# Fitting a nanobody to a DUF2185 protein

A phenylalanine sits in a loop of our target, followed directly by an aspartate and a proline. Together with nearby strands and a second, acidic loop, it forms the site a nanobody is asked to recognize. The target is a DUF2185 domain-containing protein from Sphingobium terrigena.

The target sequence is: MSWIFDQAPNVACIADRSIMDGRPVLTVAHYEDDHSWAFLDGSLFDPADALVVAMSEVVDRHPDLAEVADLPSGWSATRIAKGQPWLRLKDE

The starting nanobody is: EVQLVESGGGLVQAGGSLRLSCVASGIGASLIFMAWYRQPPGNERDWVATIFRRSTSYADSVKGRFTVSRDNAKNTLYLQMNSLEPEDTATYYCWDKLNDIWGQGTLVTVSS

Backbone model:
């Protein structure tokens, strides 16, 4: 699959430890401030457990993230479970 | 390059309060994923608090006494420290976790 995100594969992003361990990504954020991305499992979030990894490390593990690669900066997308539709919301 | 400068440290009596500031500057500076650490004299750096967007997490030793907040308009991260104890004496550092940049620290001394 060709790379379609606005950040290069080697650029840092924020990831829940759980999604690096195989849990599905249920929340994606694309930050307006610096165009960074966050990929989260949607559960009760503890920021002390979040990781900084390369975009490719997340996207290669979770190829269904292609569904939200066009998420504009300043927006978030959430879904109830893998395979379910994304709900996109503009961040406040 | 991103730079972080802490300020607001000083001498305070036990039971007192201080607010530390961490001002971020430079291209790519953001306060999306930040942490506070402290280094007591003669000891290793200890985790104090982490903030990611609106979510915060605190070390047990500071819960209920310390609060992290952010002012994006000023590009400044704050640590409000209340009910200070002599054990809170340390050099306090902010850390931009996304860019892996540390500030140079600000000293807090809590006298009994």
């Amino acid at each position: 699959m060709s790379w379609i995100f606005d950040q290069a594969p080697n650029v840092a992003c924020i990831a829940d430890r759980s999604i690096m361990d195989g849990r599905p990504v249920l929340t994606v954020a694309h930050y307006e401030d610096d165009h960074s991305w966050a990929f989260l499992d949607g559960s009760l979030f503890d920021p002390a457990d979040a990781l900084v990894v390369a975009m490719s490390e997340v996207v290669d593990r979770h190829p269904d993230l292609a569904e939200v690669a066009d998420l504009p900066s300043g927006w978030s997308a959430t879904r109830i479970a893998k395979g379910q539709p994304w709900l996109r919301l503009k961040d406040e | 390059e991103v730079q972080l400068v802490e300020s607001g440290g000083g001498l305070v009596q036990a039971g007192g309060s201080l607010r530390l500031s961490c001002v971020a500057s430079g291209i790519g500076a953001s306060l999306i994923f930040m942490a506070w650490y402290r280094q007591p004299p003669g000891n290793e750096r200890d985790w104090v608090a982490t903030i990611f967007r609106r979510s915060t997490s605190y070390a047990d030793s500071v819960k209920g006494r310390f609060t992290v907040s952010r002012d994006n308009a000023k590009n400044t991260l704050y640590l409000q420290m209340n009910s200070l104890e002599p054990e809170d004496t340390a050099t306090y550092y902010c850390w931009d976790k996304l860019n892996d940049i540390w500030g140079q620290g600000t000293l807090v001394t809590v006298s009994s």

Residues are numbered sequentially along each chain, without an antibody numbering scheme. Every complex here is a computed model, and every binding outcome a prediction drawn from it.

At the start, the nanobody's CDR2 loop lies against that phenylalanine, target F45, and against target I14, Y31, A38 and D46 through A48. CDR1 meets target I14, Y31, D34, A50 and V52, while CDR3 reaches A12 and V52. Each mutant makes one swap in the incumbent, the best nanobody so far, and is compared with it.

## 1. What does F52M do in CDR2?

F52M is predicted to impair binding severely. The nanobody's F52 rests among target I14, Y31, A38 and F45, and with methionine there is no reliable model of the complex. A flexible chain probably cannot replace a flat ring between these aromatic neighbours.

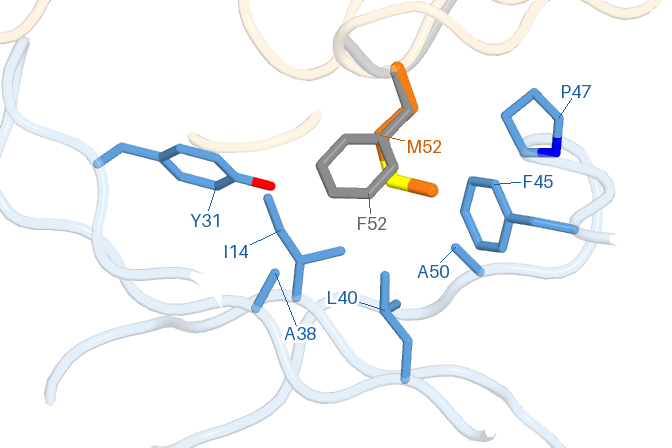
F52M is overlaid on the incumbent's pose, with the old side chain gray, the new one orange, and target residues including I14, Y31 and F45 blue. In every panel, a dashed line is a polar contact in that particular model; the discussion ignores those that don't recur across predictions.

## 2. Is there room for S55W?

S55W is predicted to improve binding, and this mutant becomes the incumbent. The CDR2 serine already touches target F45 and P47, and tryptophan keeps the same partners. Its broad ring system likely covers them more fully.

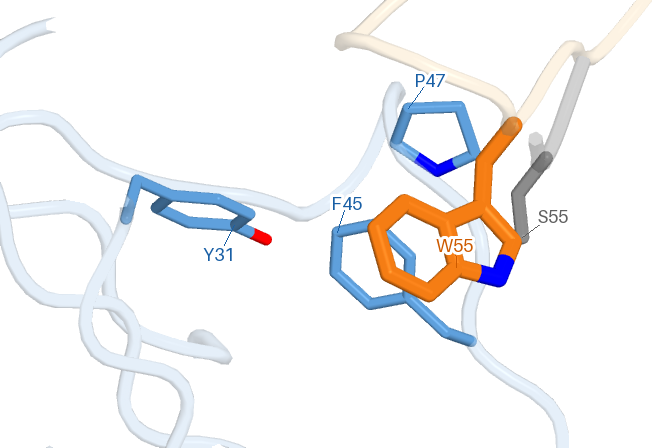
S55W is shown with target Y31, F45 and P47.

## 3. How does CDR1 take F33W?

Predicted binding falls sharply with F33W. The nanobody's F33 sits against target I14, A50 and V52, whereas the mutant cannot be placed with confidence. Tryptophan may be too bulky for this spot.

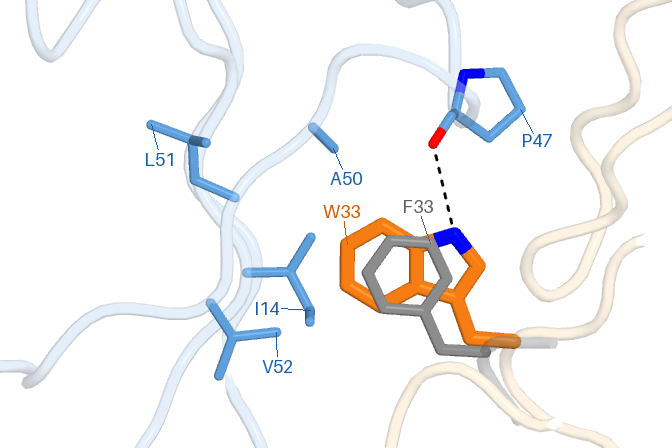
F33W appears beside target I14, A50 and V52.

## 4. What if K97M removes a charge?

K97M is expected to impair binding. This CDR3 lysine only grazes target A50 and V52, yet the methionine mutant has no dependable pose. Such faint contacts do not explain the loss.

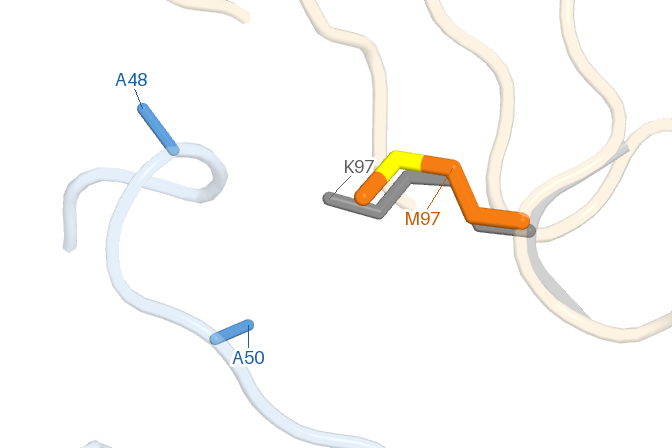
K97M is drawn with target A48 and A50.

## 5. Does S57K suit the nearby aspartate?

S57K is predicted to impair binding. In CDR2, S57 hydrogen-bonds to target D46 and touches P47. Lysine forms a salt bridge with D46 and lies against P47 and A48, which looks attractive on paper. Perhaps the ion pair does not repay the cost of confining a long, charged chain and stripping away its water.

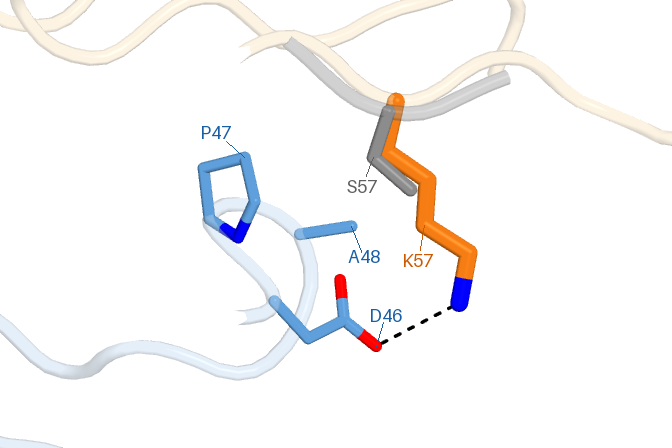
S57K is shown near target D46, P47 and A48.

## 6. What happens when W55D brings in an acid?

Modelled binding weakens with W55D. The incumbent's W55 covers target F45 and P47, while aspartate leaves the nanobody's placement uncertain. A small, charged group is probably a poor partner for those nonpolar rings.

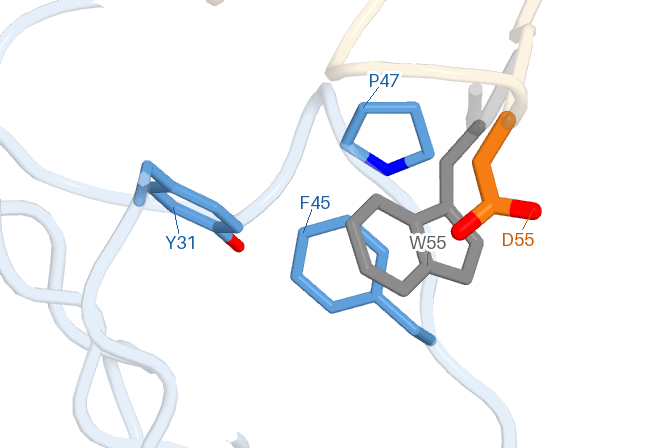
W55D is pictured with target Y31, F45 and P47.

## 7. Can S57L trade polarity for packing?

S57L is predicted to impair binding badly, and no convincing complex emerges. Leucine cannot reproduce the serine's hydrogen bond to target D46, and it may also crowd P47.

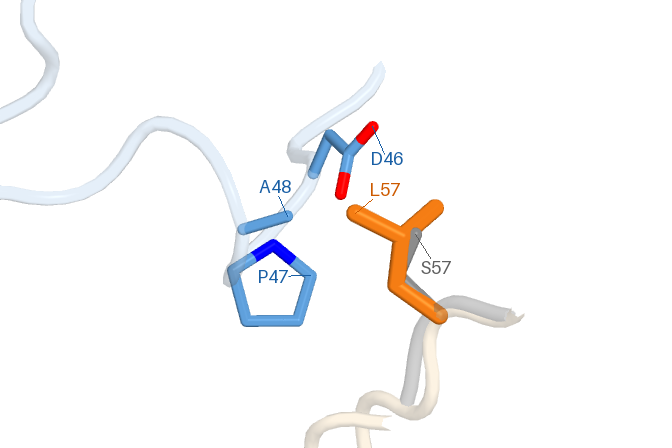
S57L is laid onto the incumbent's pose beside target D46, P47 and A48.

## 8. How does the more flexible F33M fare?

The prediction is that F33M impairs binding. It removes the ring that meets target I14, A50 and V52, and no trustworthy pose shows what replaces those contacts. Methionine is hydrophobic too, so its shape or flexibility may be the trouble.

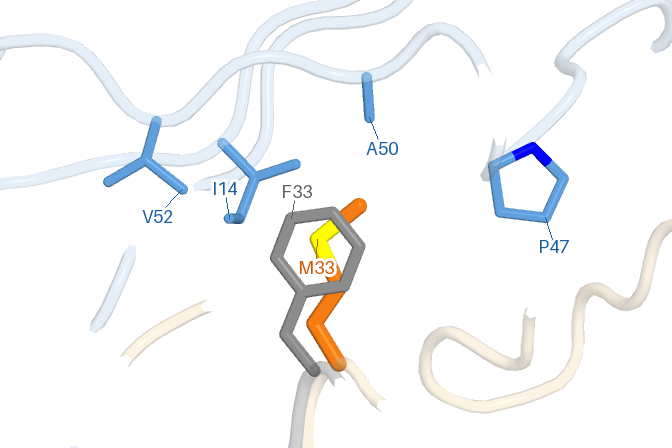
F33M appears with target I14, P47, A50 and V52.

## 9. What comes of moving a hydroxyl outward with S57Y?

A large loss of binding is predicted for S57Y, with no settled pose. Tyrosine carries its hydroxyl much farther from the backbone than serine does, probably too far to keep the hydrogen bond with target D46.

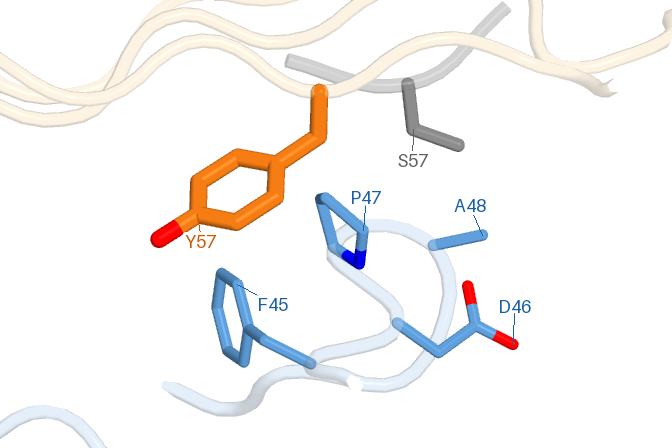
S57Y is drawn beside target F45, D46, P47 and A48.

## 10. Can histidine stand in for arginine in R53H?

R53H is predicted to impair binding greatly. In the incumbent, CDR2's R53 leans on target Y31, forms salt bridges with D33 and D34, and hydrogen-bonds to S36. The mutant's placement is unreliable, but histidine, shorter and mostly neutral, seems ill equipped to serve that acidic loop.

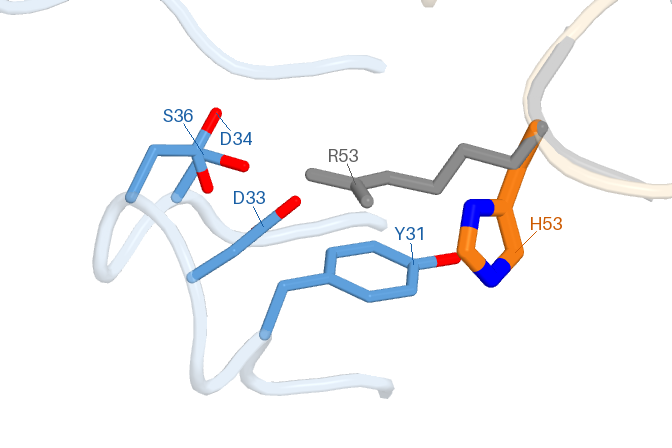
R53H is overlaid on the incumbent's pose with target Y31, D33, D34 and S36.

## 11. What does a branched chain do in F33L?

F33L is predicted to improve binding, and it joins S55W in the incumbent. Where phenylalanine touches target I14, A50 and V52, leucine touches only A50. The gains appear elsewhere: nanobody F52 regains the contact with target A38 seen at the start, and nanobody K97 hydrogen-bonds to the backbone of target A50. A compact side chain, less floppy than methionine, may let its neighbours settle closer.

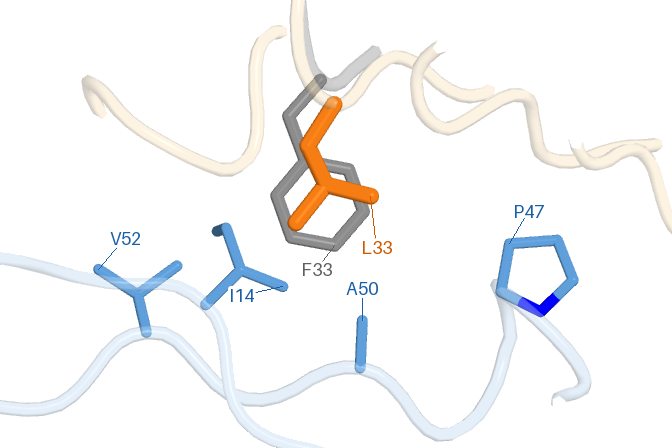
F33L is shown among target I14, P47, A50 and V52.

## 12. Does S57Y behave differently alongside F33L?

Once again, S57Y is expected to impair binding severely. The serine still bonds to target D46 and touches P47, and tyrosine still yields no credible complex. The CDR1 swap apparently makes no room for it.

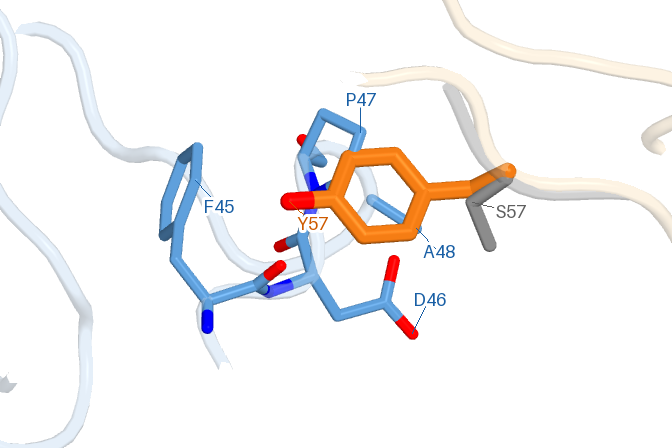
S57Y is superimposed on the incumbent's pose near target F45, D46 and P47.

## 13. How does CDR3 respond to L98W?

L98W is predicted to improve binding greatly, and it is carried forward with the earlier two swaps. Leucine here reaches only target V52, whereas tryptophan spreads across A12, C13, I14 and V52. Nanobody I32 and L33 also pick up target I14, although R53 loses its hydrogen bond to target S36. Fuller burial of these hydrophobic strands plausibly outweighs that loss.

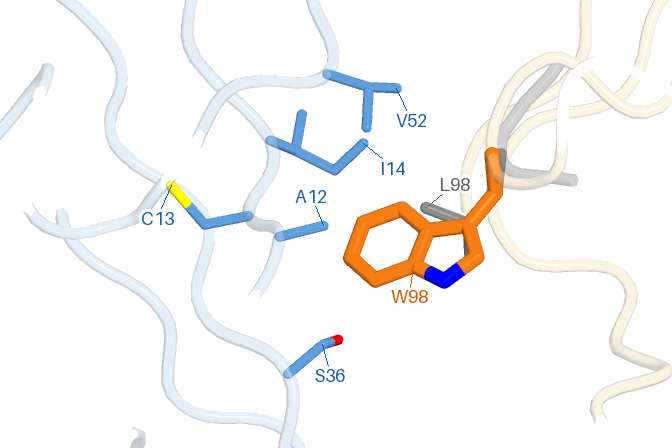
L98W is pictured with target A12, C13, I14 and V52.

## 14. How does S57L fare with W98 in place?

Computed binding again drops steeply with S57L, and the pose is uncertain. The added CDR3 packing does not appear to compensate for giving up the small serine and its bond to target D46.

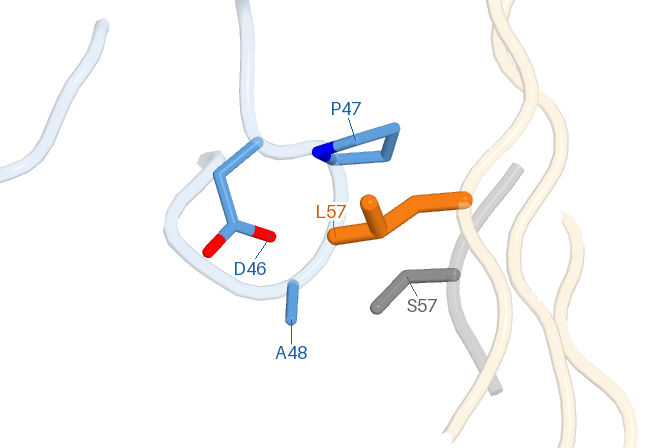
S57L appears next to target D46, P47 and A48.

## 15. What does a larger ring change in F52W?

F52W is predicted to leave binding about the same, so the incumbent keeps F52. Tryptophan retains target I14, Y31, A38 and F45 and adds L40, while nanobody I32 loses touch with target I14. Set beside F52M, this suggests that having an aromatic ring matters more than its size.

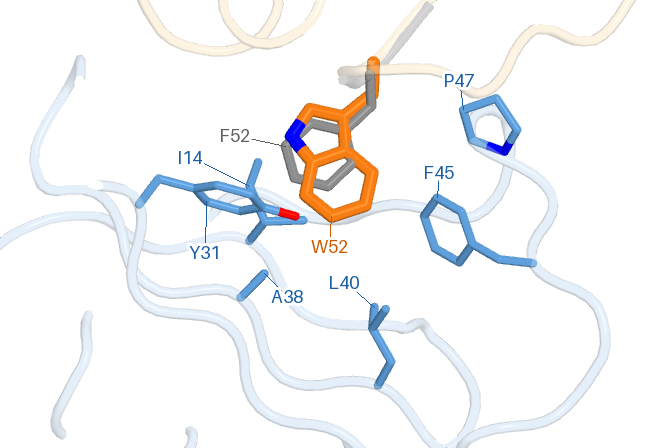
F52W is shown among target I14, Y31, A38, L40 and F45.

## 16. Does the kind of positive charge matter in K97R?

Predicted binding is essentially unchanged by K97R, and lysine stays. Both side chains hydrogen-bond to the backbone of target A50. Since methionine fares worse in an earlier incumbent, a positive charge or a hydrogen-bond donor may be what counts.

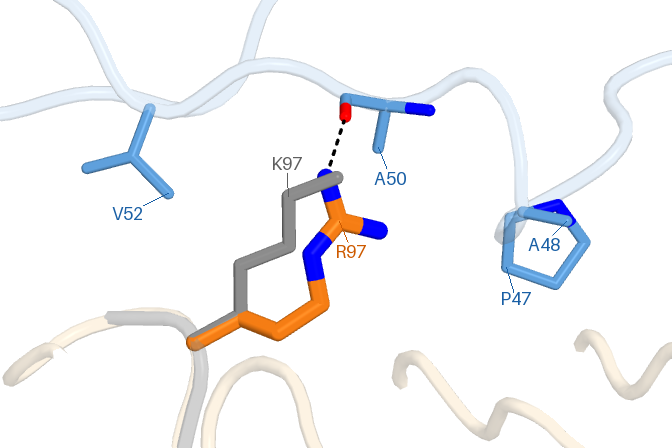
K97R is drawn with target P47, A48, A50 and V52.

## 17. What does a smaller hydrophobe do in W55V?

W55V is predicted to impair binding. The incumbent's W55 now spans target L40, F45 and P47, but valine reaches only P47. Nanobody R53 recovers its hydrogen bond to target S36, while I32 loses target I14. The position seems to reward breadth as well as hydrophobicity.

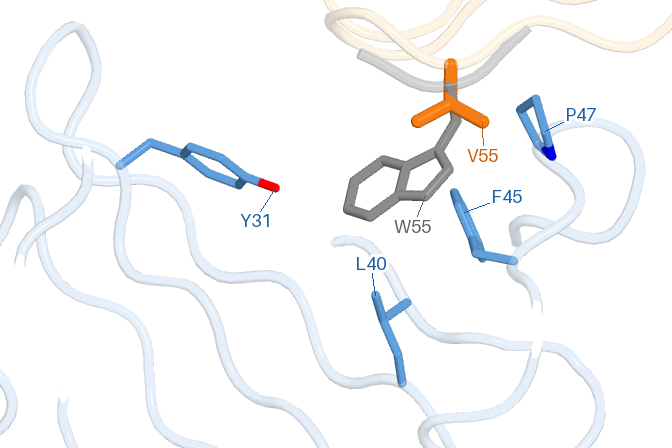
W55V appears beside target L40, F45 and P47.

## What this target wants from a binder

The best design overall is F33L+S55W+L98W. It is predicted to bind far better than the starting nanobody, and its interface is modelled with confidence.

Its sequence is: EVQLVESGGGLVQAGGSLRLSCVASGIGASLILMAWYRQPPGNERDWVATIFRRWTSYADSVKGRFTVSRDNAKNTLYLQMNSLEPEDTATYYCWDKWNDIWGQGTLVTVSS

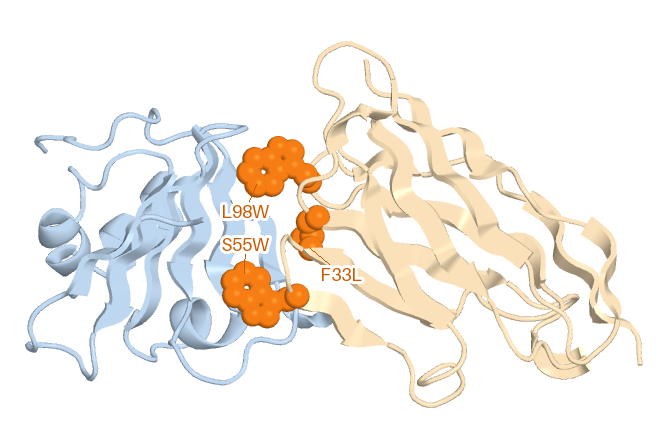
The final complex is shown with the target pale blue, the nanobody pale orange, and the side chains of F33L+S55W+L98W as orange spheres.

The predictions favor broad aromatic side chains over the target's hydrophobic surface. Nanobody W98 covers target A12, C13, I14 and V52, and W55 covers target L40, F45 and P47. Nanobody position 52 takes either phenylalanine or tryptophan against target I14, Y31, A38 and F45. Position 33 is the exception, where compact leucine does better than either ring or methionine.

Around that packing, they favor specific polar partners: arginine at nanobody position 53 for target D33 and D34, serine at 57 for target D46, and lysine or arginine at 97 for the backbone of target A50.

On the nanobody, they argue against methionine at 33, 52 or 97, tryptophan at 33, histidine at 53, and small or acidic residues at 55. At 57, every larger side chain tried is predicted to impair binding, even one that makes a salt bridge.